# Substitutions in a minibinder against a SAM-dependent methyltransferase

The target was a SAM-dependent methyltransferase from Gammaproteobacteria.

Target sequence: MTSTEILPSRLMPDIIERLENRSPLMVLDVGMGVKETVSYFGSRRCRLHFSAFHEALFSPPKIKNTQPVGQVIDKKAEEQSLYDAWLKTFQSAMSFEASTRFDVCLFWDFFNYLDDIPLAAFSEALRPFIKPETLAHAYLLLKPSPDVMNREYGIHSPGEISVRPGTYSALTSFPRPQARVTGMLKGFAVNHSVLRRDGLLEVSLKAAR

Starting binder sequence: MSEIEKFKISNGKAILTIEEENGKVKRAKLTFPDGESFRVRNLSFEKLEDGSVLLNSIEIEEKEE

This is the structural model for those sequences.
């Protein structure tokens, strides 16, 4: 892919329809703030929130190993330390006002760059900004596929997504079954999912009770 | 007195142009590489050490031609 393509979205139209009567609209775009998304939401009274979450993928938090040389590594303590470090990292990247509650979160392919522990930490960091009416959109990678990685996604129109080559360096992907991803997203439940021809799973999410 | 500053957006490929009057933002505009621009307000951003900005959030007023 060397230029912007316009691809259909099966699930975005329903999400957009459910946002119709909300004003002002609070939007989280876990993307690069692409022009298409800005242009699309510019026809409505909304506030677009962007993120520096991808920066953490290039400079992951490091944990300190404080155990003496020659002792058995405590896997639970190590995993908890990693979780706490990722949680702090994501909380620091969430520069939102404390009262912010999103109407829609556009996660795109972001979850595919997070191993299980950082994914769980991201979900916890985001929880204060989710409300019962929050909707979300994501693309999930079910199996390894370099052809569908490193993309910039935006909204061209209600049923159409703009896609172009991303500018990230090579990042590790974490393909997983849908249930594993959504089980870690404690604030969300799957509303719908559709398998795309390119092998990505498009999902719509709603806030969980 | 009005002052105009331009910043590269560190989390995107855009230019944030800010016009200040008496230390307050009077107008702000987000311009993309193809020349399309949008008037914006109620900005939240951080200036970085390299002179670029990290744009946290905006409200879009209208597209400028």
């Amino acid at each position: 892919m060397t230029s912007t393509e316009i691809l259909p979205s099966r699930l975005m139209p329903d999400i957009i329809e459910r946002l119709e009567n909300r004003s002002p609209l609070m939007v989280l775009d876990v993307g690069m703030g692409v022009k298409e998304t800005v242009s699309y939401f510019g026809s409505r009274r909304c506030r677009l929130h962007f993120s520096a979450f991808h920066e953490a993928l290039f400079s992951p938090p490091k944990i300190k190993n404080t155990q003496p040389v020659g002792q058995v590594i405590d896997k639970k303590a190590e995993e908890q330390s990693l979780y706490d470090a990722w949680l702090k990292t994501f909380q620091s990247a969430m520069s939102f006002e404390a009262s912010t509650r999103f109407d829609v979160c556009l996660f795109w392919d972001f979850f595919n760059y997070l191993d299980d522990i950082p994914l769980a930490a991201f979900s916890e960091a985001l929880r204060p900004f989710i409300k019962p009416e929050t909707l979300a959109h994501a693309y999930l990678l079910l199996k390894p596929s370099p052809d569908v990685m490193n993309r910039e996604y935006g909204i061209h129109s209600p049923g159409e997504i703009s896609v172009r080559p991303g500018t990230y360096s090579a990042l590790t992907s974490f393909p997983r079954p849908q249930a594993r991803v959504t089980g870690m997203l404690k604030g969300f439940a799957v509303n719908h999912s559709v398998l795309r021809r390119d092998g990505l799973l498009e999902v719509s999410l709603k806030a969980a009770r | 007195m009005s002052e105009i500053e331009k910043f590269k957006i560190s989390n995107g490929k855009a230019i944030l142009t800010i016009e200040e009057e008496n230390g307050k933002v009077k107008r702000a505009k987000l311009t993309f590489p193809d020349g399309e621009s949008f008037r914006v307000r109620n900005l939240s951003f951080e200036k970085l050490e390299d002179g670029s900005v990290l744009l946290n959030s905006i409200e879009i007023e209208e597209k400028e031609e």

All structures and binding effects described here were predicted by computation, and none was measured experimentally.

## 1. S44Y

S44Y was expected to hurt relative to the starting design, and was dropped. Binder S44, in strand 5, had only grazed target R47. With tyrosine there, the binder could not be placed reliably on the target, so no contacts were available to explain the result.

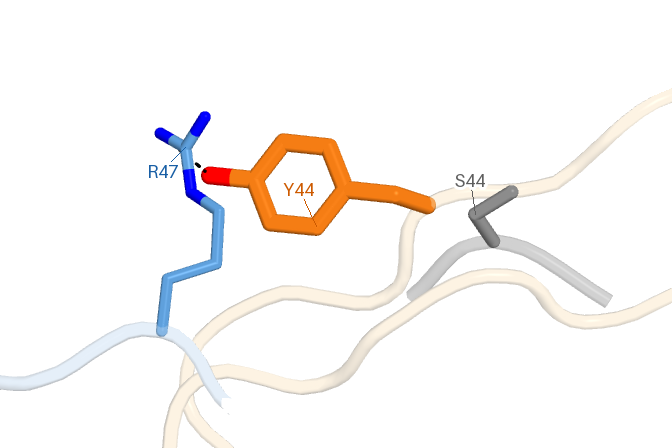
S44Y beside target R47, with the old side chain in gray, the new one in orange and target residues in blue. In every panel, a dashed line is a polar contact in that particular model; a bond that most other predictions lack is treated as absent in the text.

## 2. S44R/N56I

S44R/N56I was predicted to be highly advantageous and became the best design so far. Binder R44 hydrogen-bonded to the backbone of target S95, which the short serine had not reached. In strand 6, I56 kept the asparagine's backbone pairing with target F50 and also packed against S95. Binder N11 gained a hydrogen bond to the backbone of target S51. Engaging the S95 loop may have helped, although neither substitution could be credited alone.

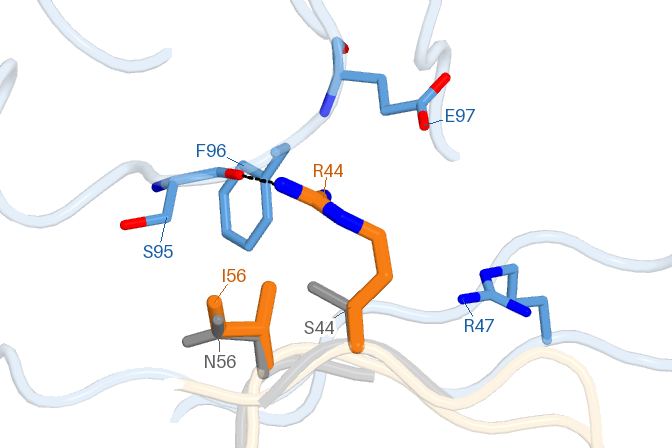
S44R/N56I with target R47, S95, F96 and E97.

## 3. S10R

S10R was expected to help and was carried forward. In a binder loop, S10 had made only marginal contact with target E55. The longer, positively charged arginine lay against that glutamate and formed a salt bridge with it, the likely source of the gain.

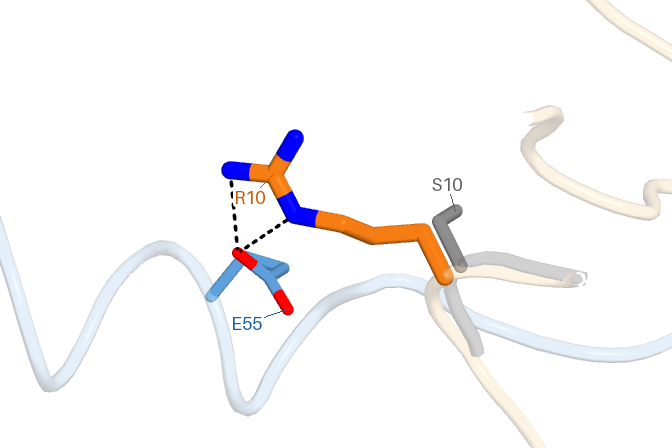
S10R with target E55.

## 4. R10D/K13R/E65S

R10D/K13R/E65S was predicted to be severely damaging and was discarded. The binder shifted, losing the salt bridges from R10 to target E55 and from K13 to target E152, along with its N11 bond to S51. D10 instead contacted target G33, K35 and R164, but sat near the like-charged target E36, while R13 approached the like-charged R164. Binder position 65 had no steady contact before or after. Poorer charge matching plausibly contributed, though the individual effects were not separated.

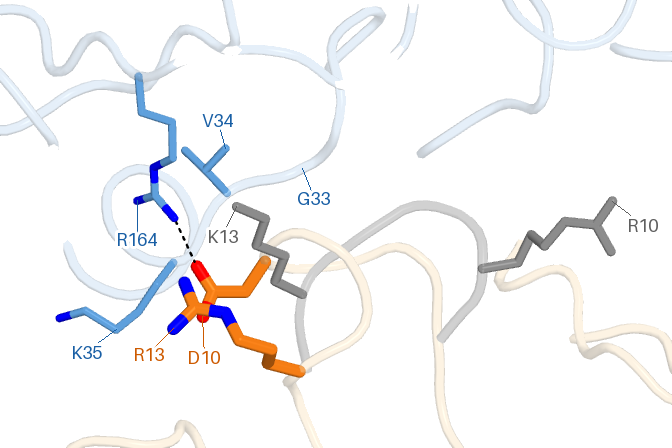
R10D/K13R with target G33, V34, K35 and R164, the old binder superimposed on the new pose.

## 5. R10Y/F32Q

R10Y/F32Q was expected to hurt badly and was not kept. No reliable binding arrangement emerged. Tyrosine removed the charge that had paired with target E55. In binder strand 3, polar glutamine replaced a ring that had rested on target V34, K35 and V38. Either loss could have been responsible.

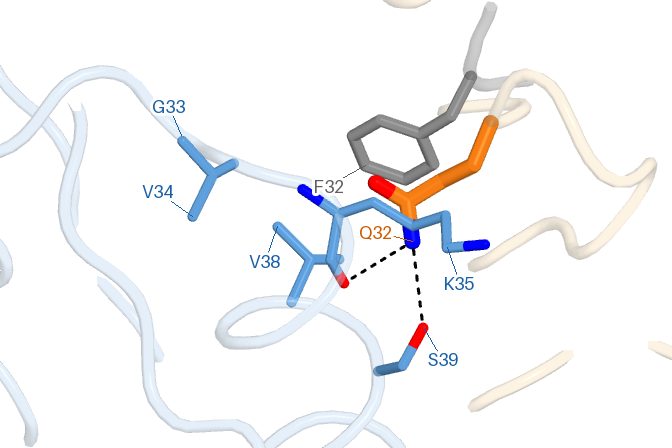
F32Q with target G33, V34, K35, V38 and S39.

## 6. K13G

The loop substitution K13G was predicted to be damaging and was rejected. Binder K13 had packed against target E152 and formed a salt bridge with it, whereas glycine made no steady contact. The bond from binder N11 to target S51 also disappeared, suggesting that glycine's flexibility may have unsettled the loop.

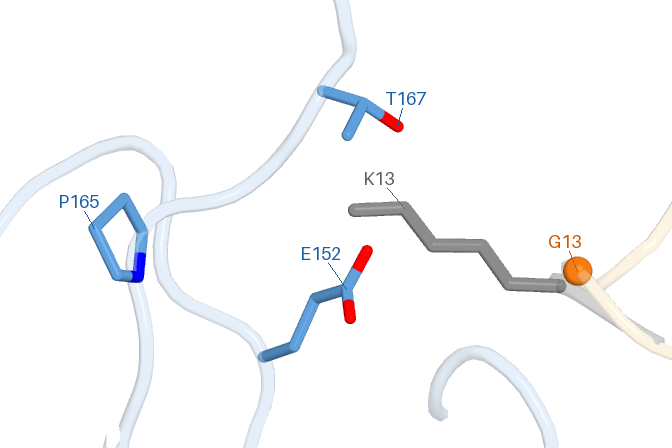
K13G with target E152, P165 and T167.

## 7. K8N

K8N was predicted to be tolerated, leaving the best design so far unchanged. Neither lysine nor asparagine at this position in binder strand 1 touched the target consistently, so the lost charge apparently mattered little.

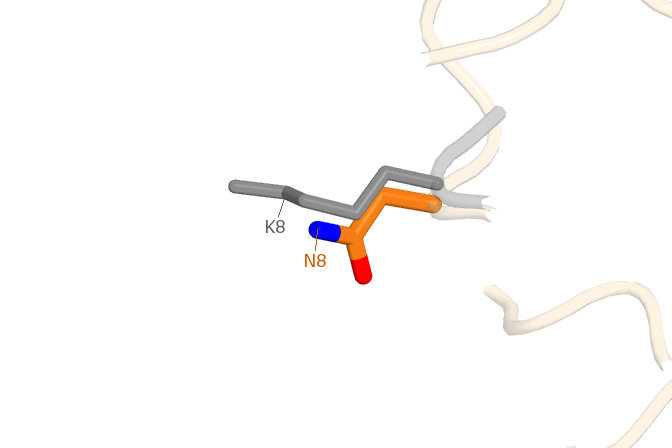
K8N, with no target residue close enough to be drawn.

## 8. E59V

E59V was expected neither to help nor to hurt, and was not adopted. In binder strand 6, valine gave up the glutamate's salt bridge with target R47 but still packed against that arginine. The charge pair therefore seemed dispensable when the packing remained.

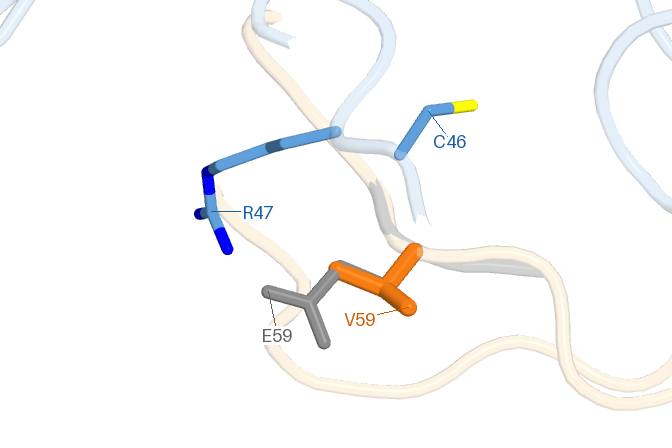
E59V with target C46 and R47.

## 9. S2A/I9L/I60V

S2A/I9L/I60V was predicted to be advantageous and became the best design so far. Binder loop positions 2 and 9 had no steady target contact in either form. In strand 6, I60 had touched target V38 and G42, while the smaller valine touched only G42. The salt bridge from binder K13 to target E152 was lost, as was the packing of binder E36 on target K35. These contacts did not explain the gain, which could not be assigned to any one substitution.

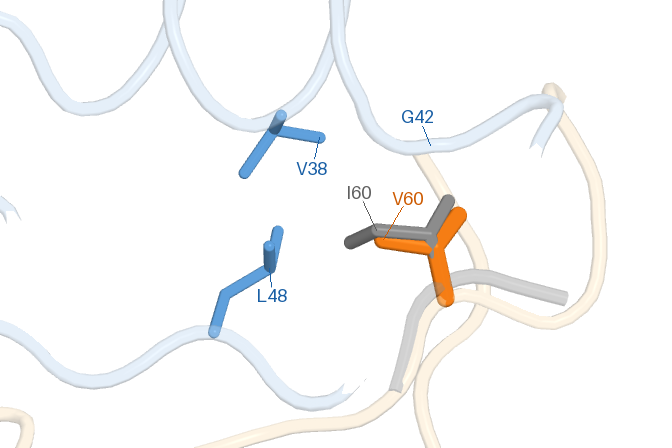
I60V with target V38, G42 and L48.

## 10. K8N/L54K

K8N/L54K was expected to hurt and was dropped. Binder position 8 remained out of contact. In strand 6, K54 kept the leucine's packing on target A52 and added a salt bridge with target E55, while binder E36, F38 and V60 gained contacts with target K35 or V38. Since K8N alone had been tolerated, L54K was the likely cause. Placing a charge beside the nonpolar A52 may have cost more than the salt bridge returned.

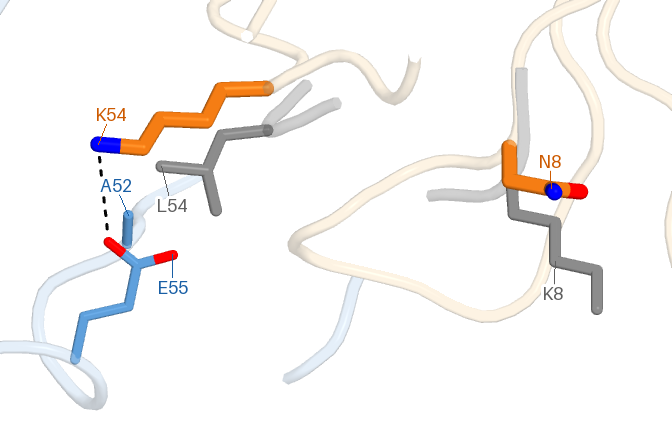
K8N/L54K with target A52 and E55.

## 11. I56F

I56F was predicted to be strongly damaging, so isoleucine stayed. Phenylalanine preserved the backbone pairing with target F50 and packed against S95, which I56 no longer touched in the best design so far. Binder N11 switched its hydrogen bond from target S51 to M32, and the contacts lost by binder K13 and E36 in step 9 returned. The ring may have been too bulky, or a worse fit for the strand than the β-branched isoleucine.

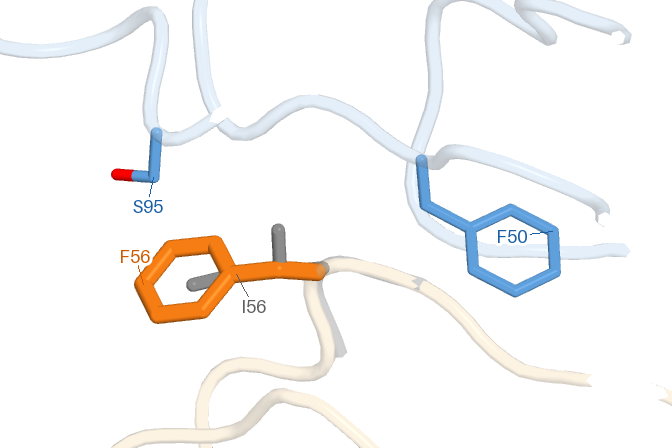
I56F with target F50 and S95.

## 12. K8N/L43V

K8N/L43V was expected to make little difference and was not retained. Neither binder position 8 nor loop position 43 contacted the target steadily before or after, and the exchange of leucine for valine was chemically mild.

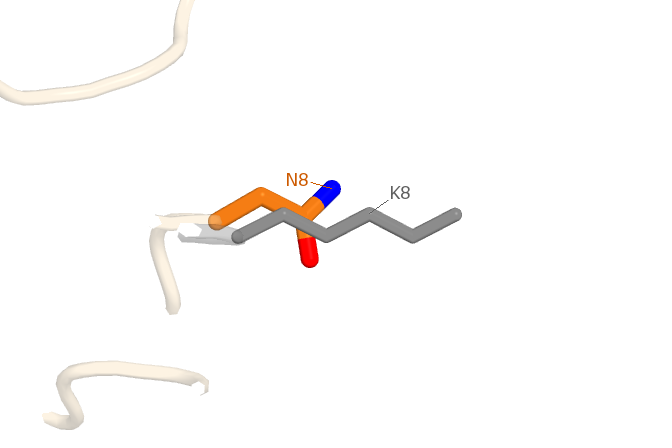
K8N, with no target residue near enough to show.

## 13. K8N

Tried alone on the updated design, K8N was again predicted to be tolerated and was not carried forward. The asparagine stayed off the interface. Binder N11 gained a backbone hydrogen bond with target G33, and binder E36 and F38 packed against target K35, without apparent benefit. This result strengthened the case against L54K in step 10.

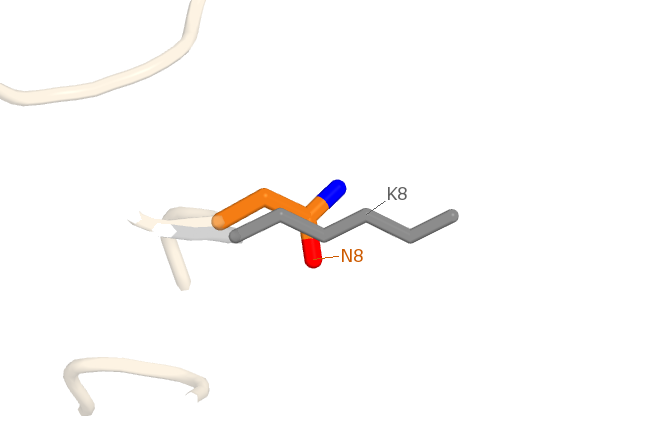
K8N, without any target residue in drawing range.

## 14. L54N

L54N was expected to hurt considerably and was rejected. Binder L54 had packed against target A52, but the polar asparagine only brushed A52 and M32. The hydrogen bond from binder N11 to target S51 was also lost. Together with the lysine result, this suggested that position 54 needed a hydrophobic side chain.

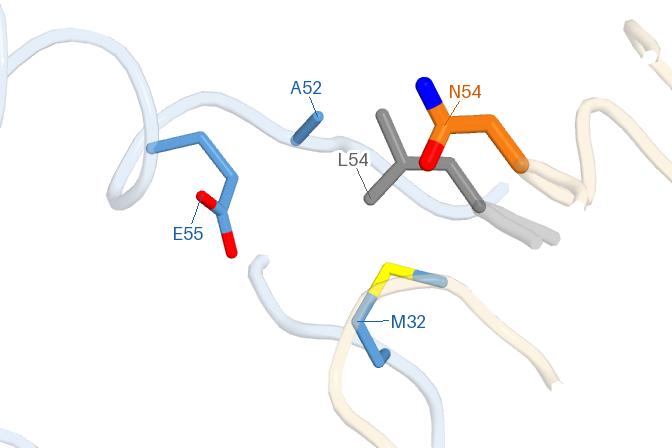
L54N with target M32, A52 and E55.

## 15. K8N/R27K/R39E

K8N/R27K/R39E was predicted to be tolerated, and the best design so far stood. None of these binder strand positions had a steady target contact in either form, which may explain why even the charge reversal at 39 was accepted. New contacts from binder N11, K13 and E36 to target G33, E152 and K35, respectively, brought no net gain.

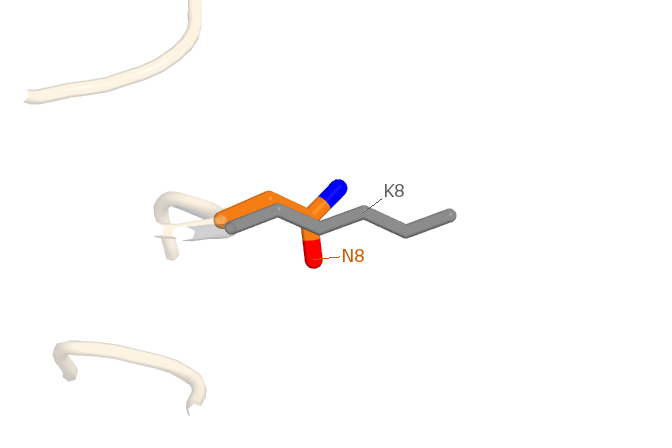
K8N, with no target residue nearby to draw.

## 16. F45Y/S52T

F45Y/S52T was predicted to be damaging and was set aside. Neither binder position, in strands 5 and 6, touched the target steadily before or after. Binder N11 nevertheless moved its hydrogen bond from target S51 to M32. An indirect effect on the binder's shape was possible, but the contacts gave no direct explanation.

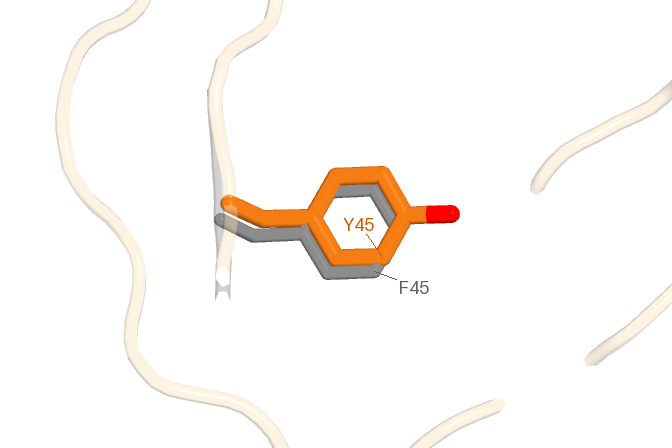
F45Y, with no target residue close enough to appear.

## 17. S57Y/V60M

S57Y/V60M was expected to have essentially no effect and was not adopted. Binder Y57 kept the serine's packing on target R47 and H49 but lost its hydrogen bond to R47. The longer M60 reached target V38 as well as G42. Elsewhere, binder N42 and I58 lost contacts with target R47 and L48, while binder K13, E36 and F38 gained contacts with target E152 or K35. Gains and losses may have cancelled.

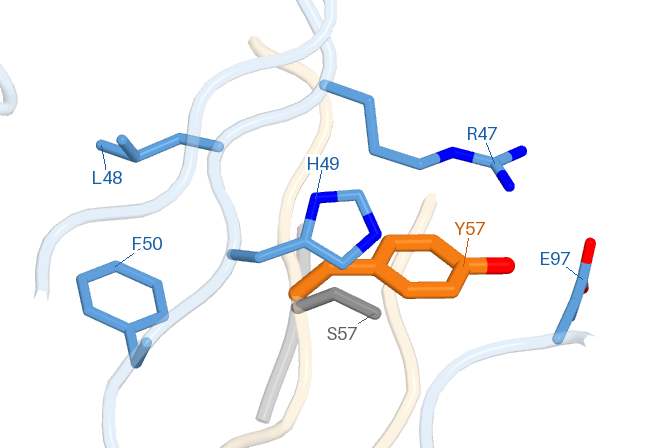
S57Y with target R47, L48, H49, F50 and E97.

## 18. F32T/L55W

F32T/L55W was predicted to be highly damaging and was discarded. Binder T32 kept contact with target V38 but lost the ring's packing on V34 and K35. In strand 6, L55 had rested on target F50, whereas tryptophan lay against S51, A93 and S95, hydrogen-bonding to the last. The binder shifted, and R10 lost its packing on target E55, while N11 and R44 lost their bonds to target S51 and S95. Reduced cover at 32, excess bulk at 55, or both could have displaced it.

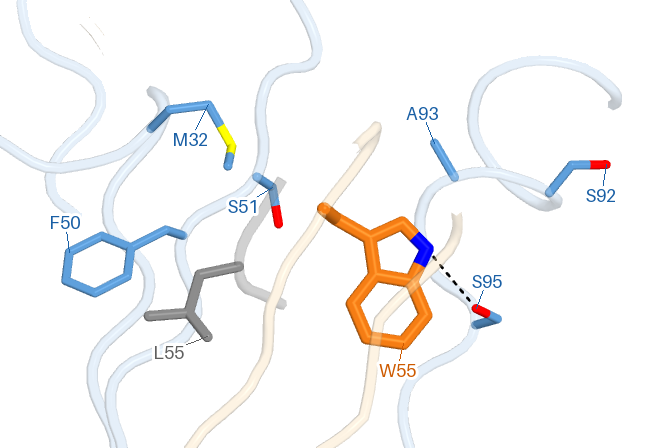
L55W with target M32, F50, S51, A93 and S95, the old binder superimposed on the new pose.

## Final design

The best design overall came from step 9 and carried S2A/I9L/S10R/S44R/N56I/I60V. It was predicted to be highly advantageous compared with the start, and its interface was modelled with confidence.

Final binder sequence: MAEIEKFKLRNGKAILTIEEENGKVKRAKLTFPDGESFRVRNLRFEKLEDGSVLLISIEVEEKEE

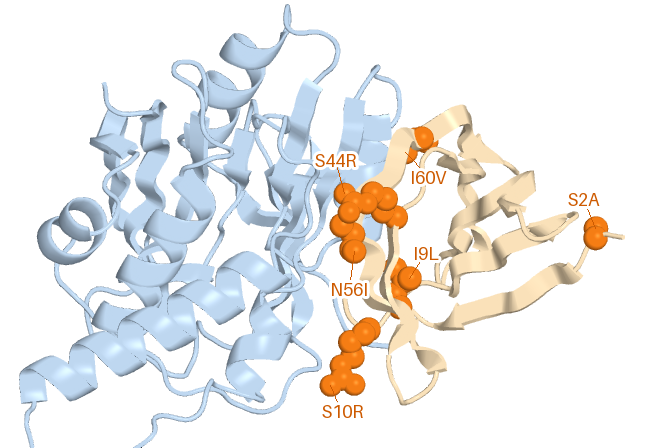
The final complex, with the target in pale blue, the binder in pale orange and side chains that differ from the start as orange spheres.

## What the predictions favored

The predictions favored a binder strand paired with the target's strand, through backbone hydrogen bonds from I56 to F50 and from I58 to L48. Medium-sized hydrophobic side chains suited this strand: binder L54 on target A52, L55 and I58 on F50, and isoleucine at 56. Aromatic binder F32 and F38 covered the target helix around V38, with acidic D34 and E36 pairing with target K35.

Around this core, the favored design had arginine at binder position 10 for target E55, and arginine at 44 reaching the backbone of target S95. The bond from binder N11 to target S51 was missing in most disfavored variants, although it was never tested directly. Binder positions 8 and 59 accepted substitution, as did 57 and 60 together.

The predictions argued against lysine or asparagine at binder position 54, phenylalanine at 56, tyrosine at 44 and glycine at 13. Combinations that replaced R10 or F32, including one with tryptophan at 55, also fared badly. An added salt bridge or packing contact was not in itself enough to improve predicted binding.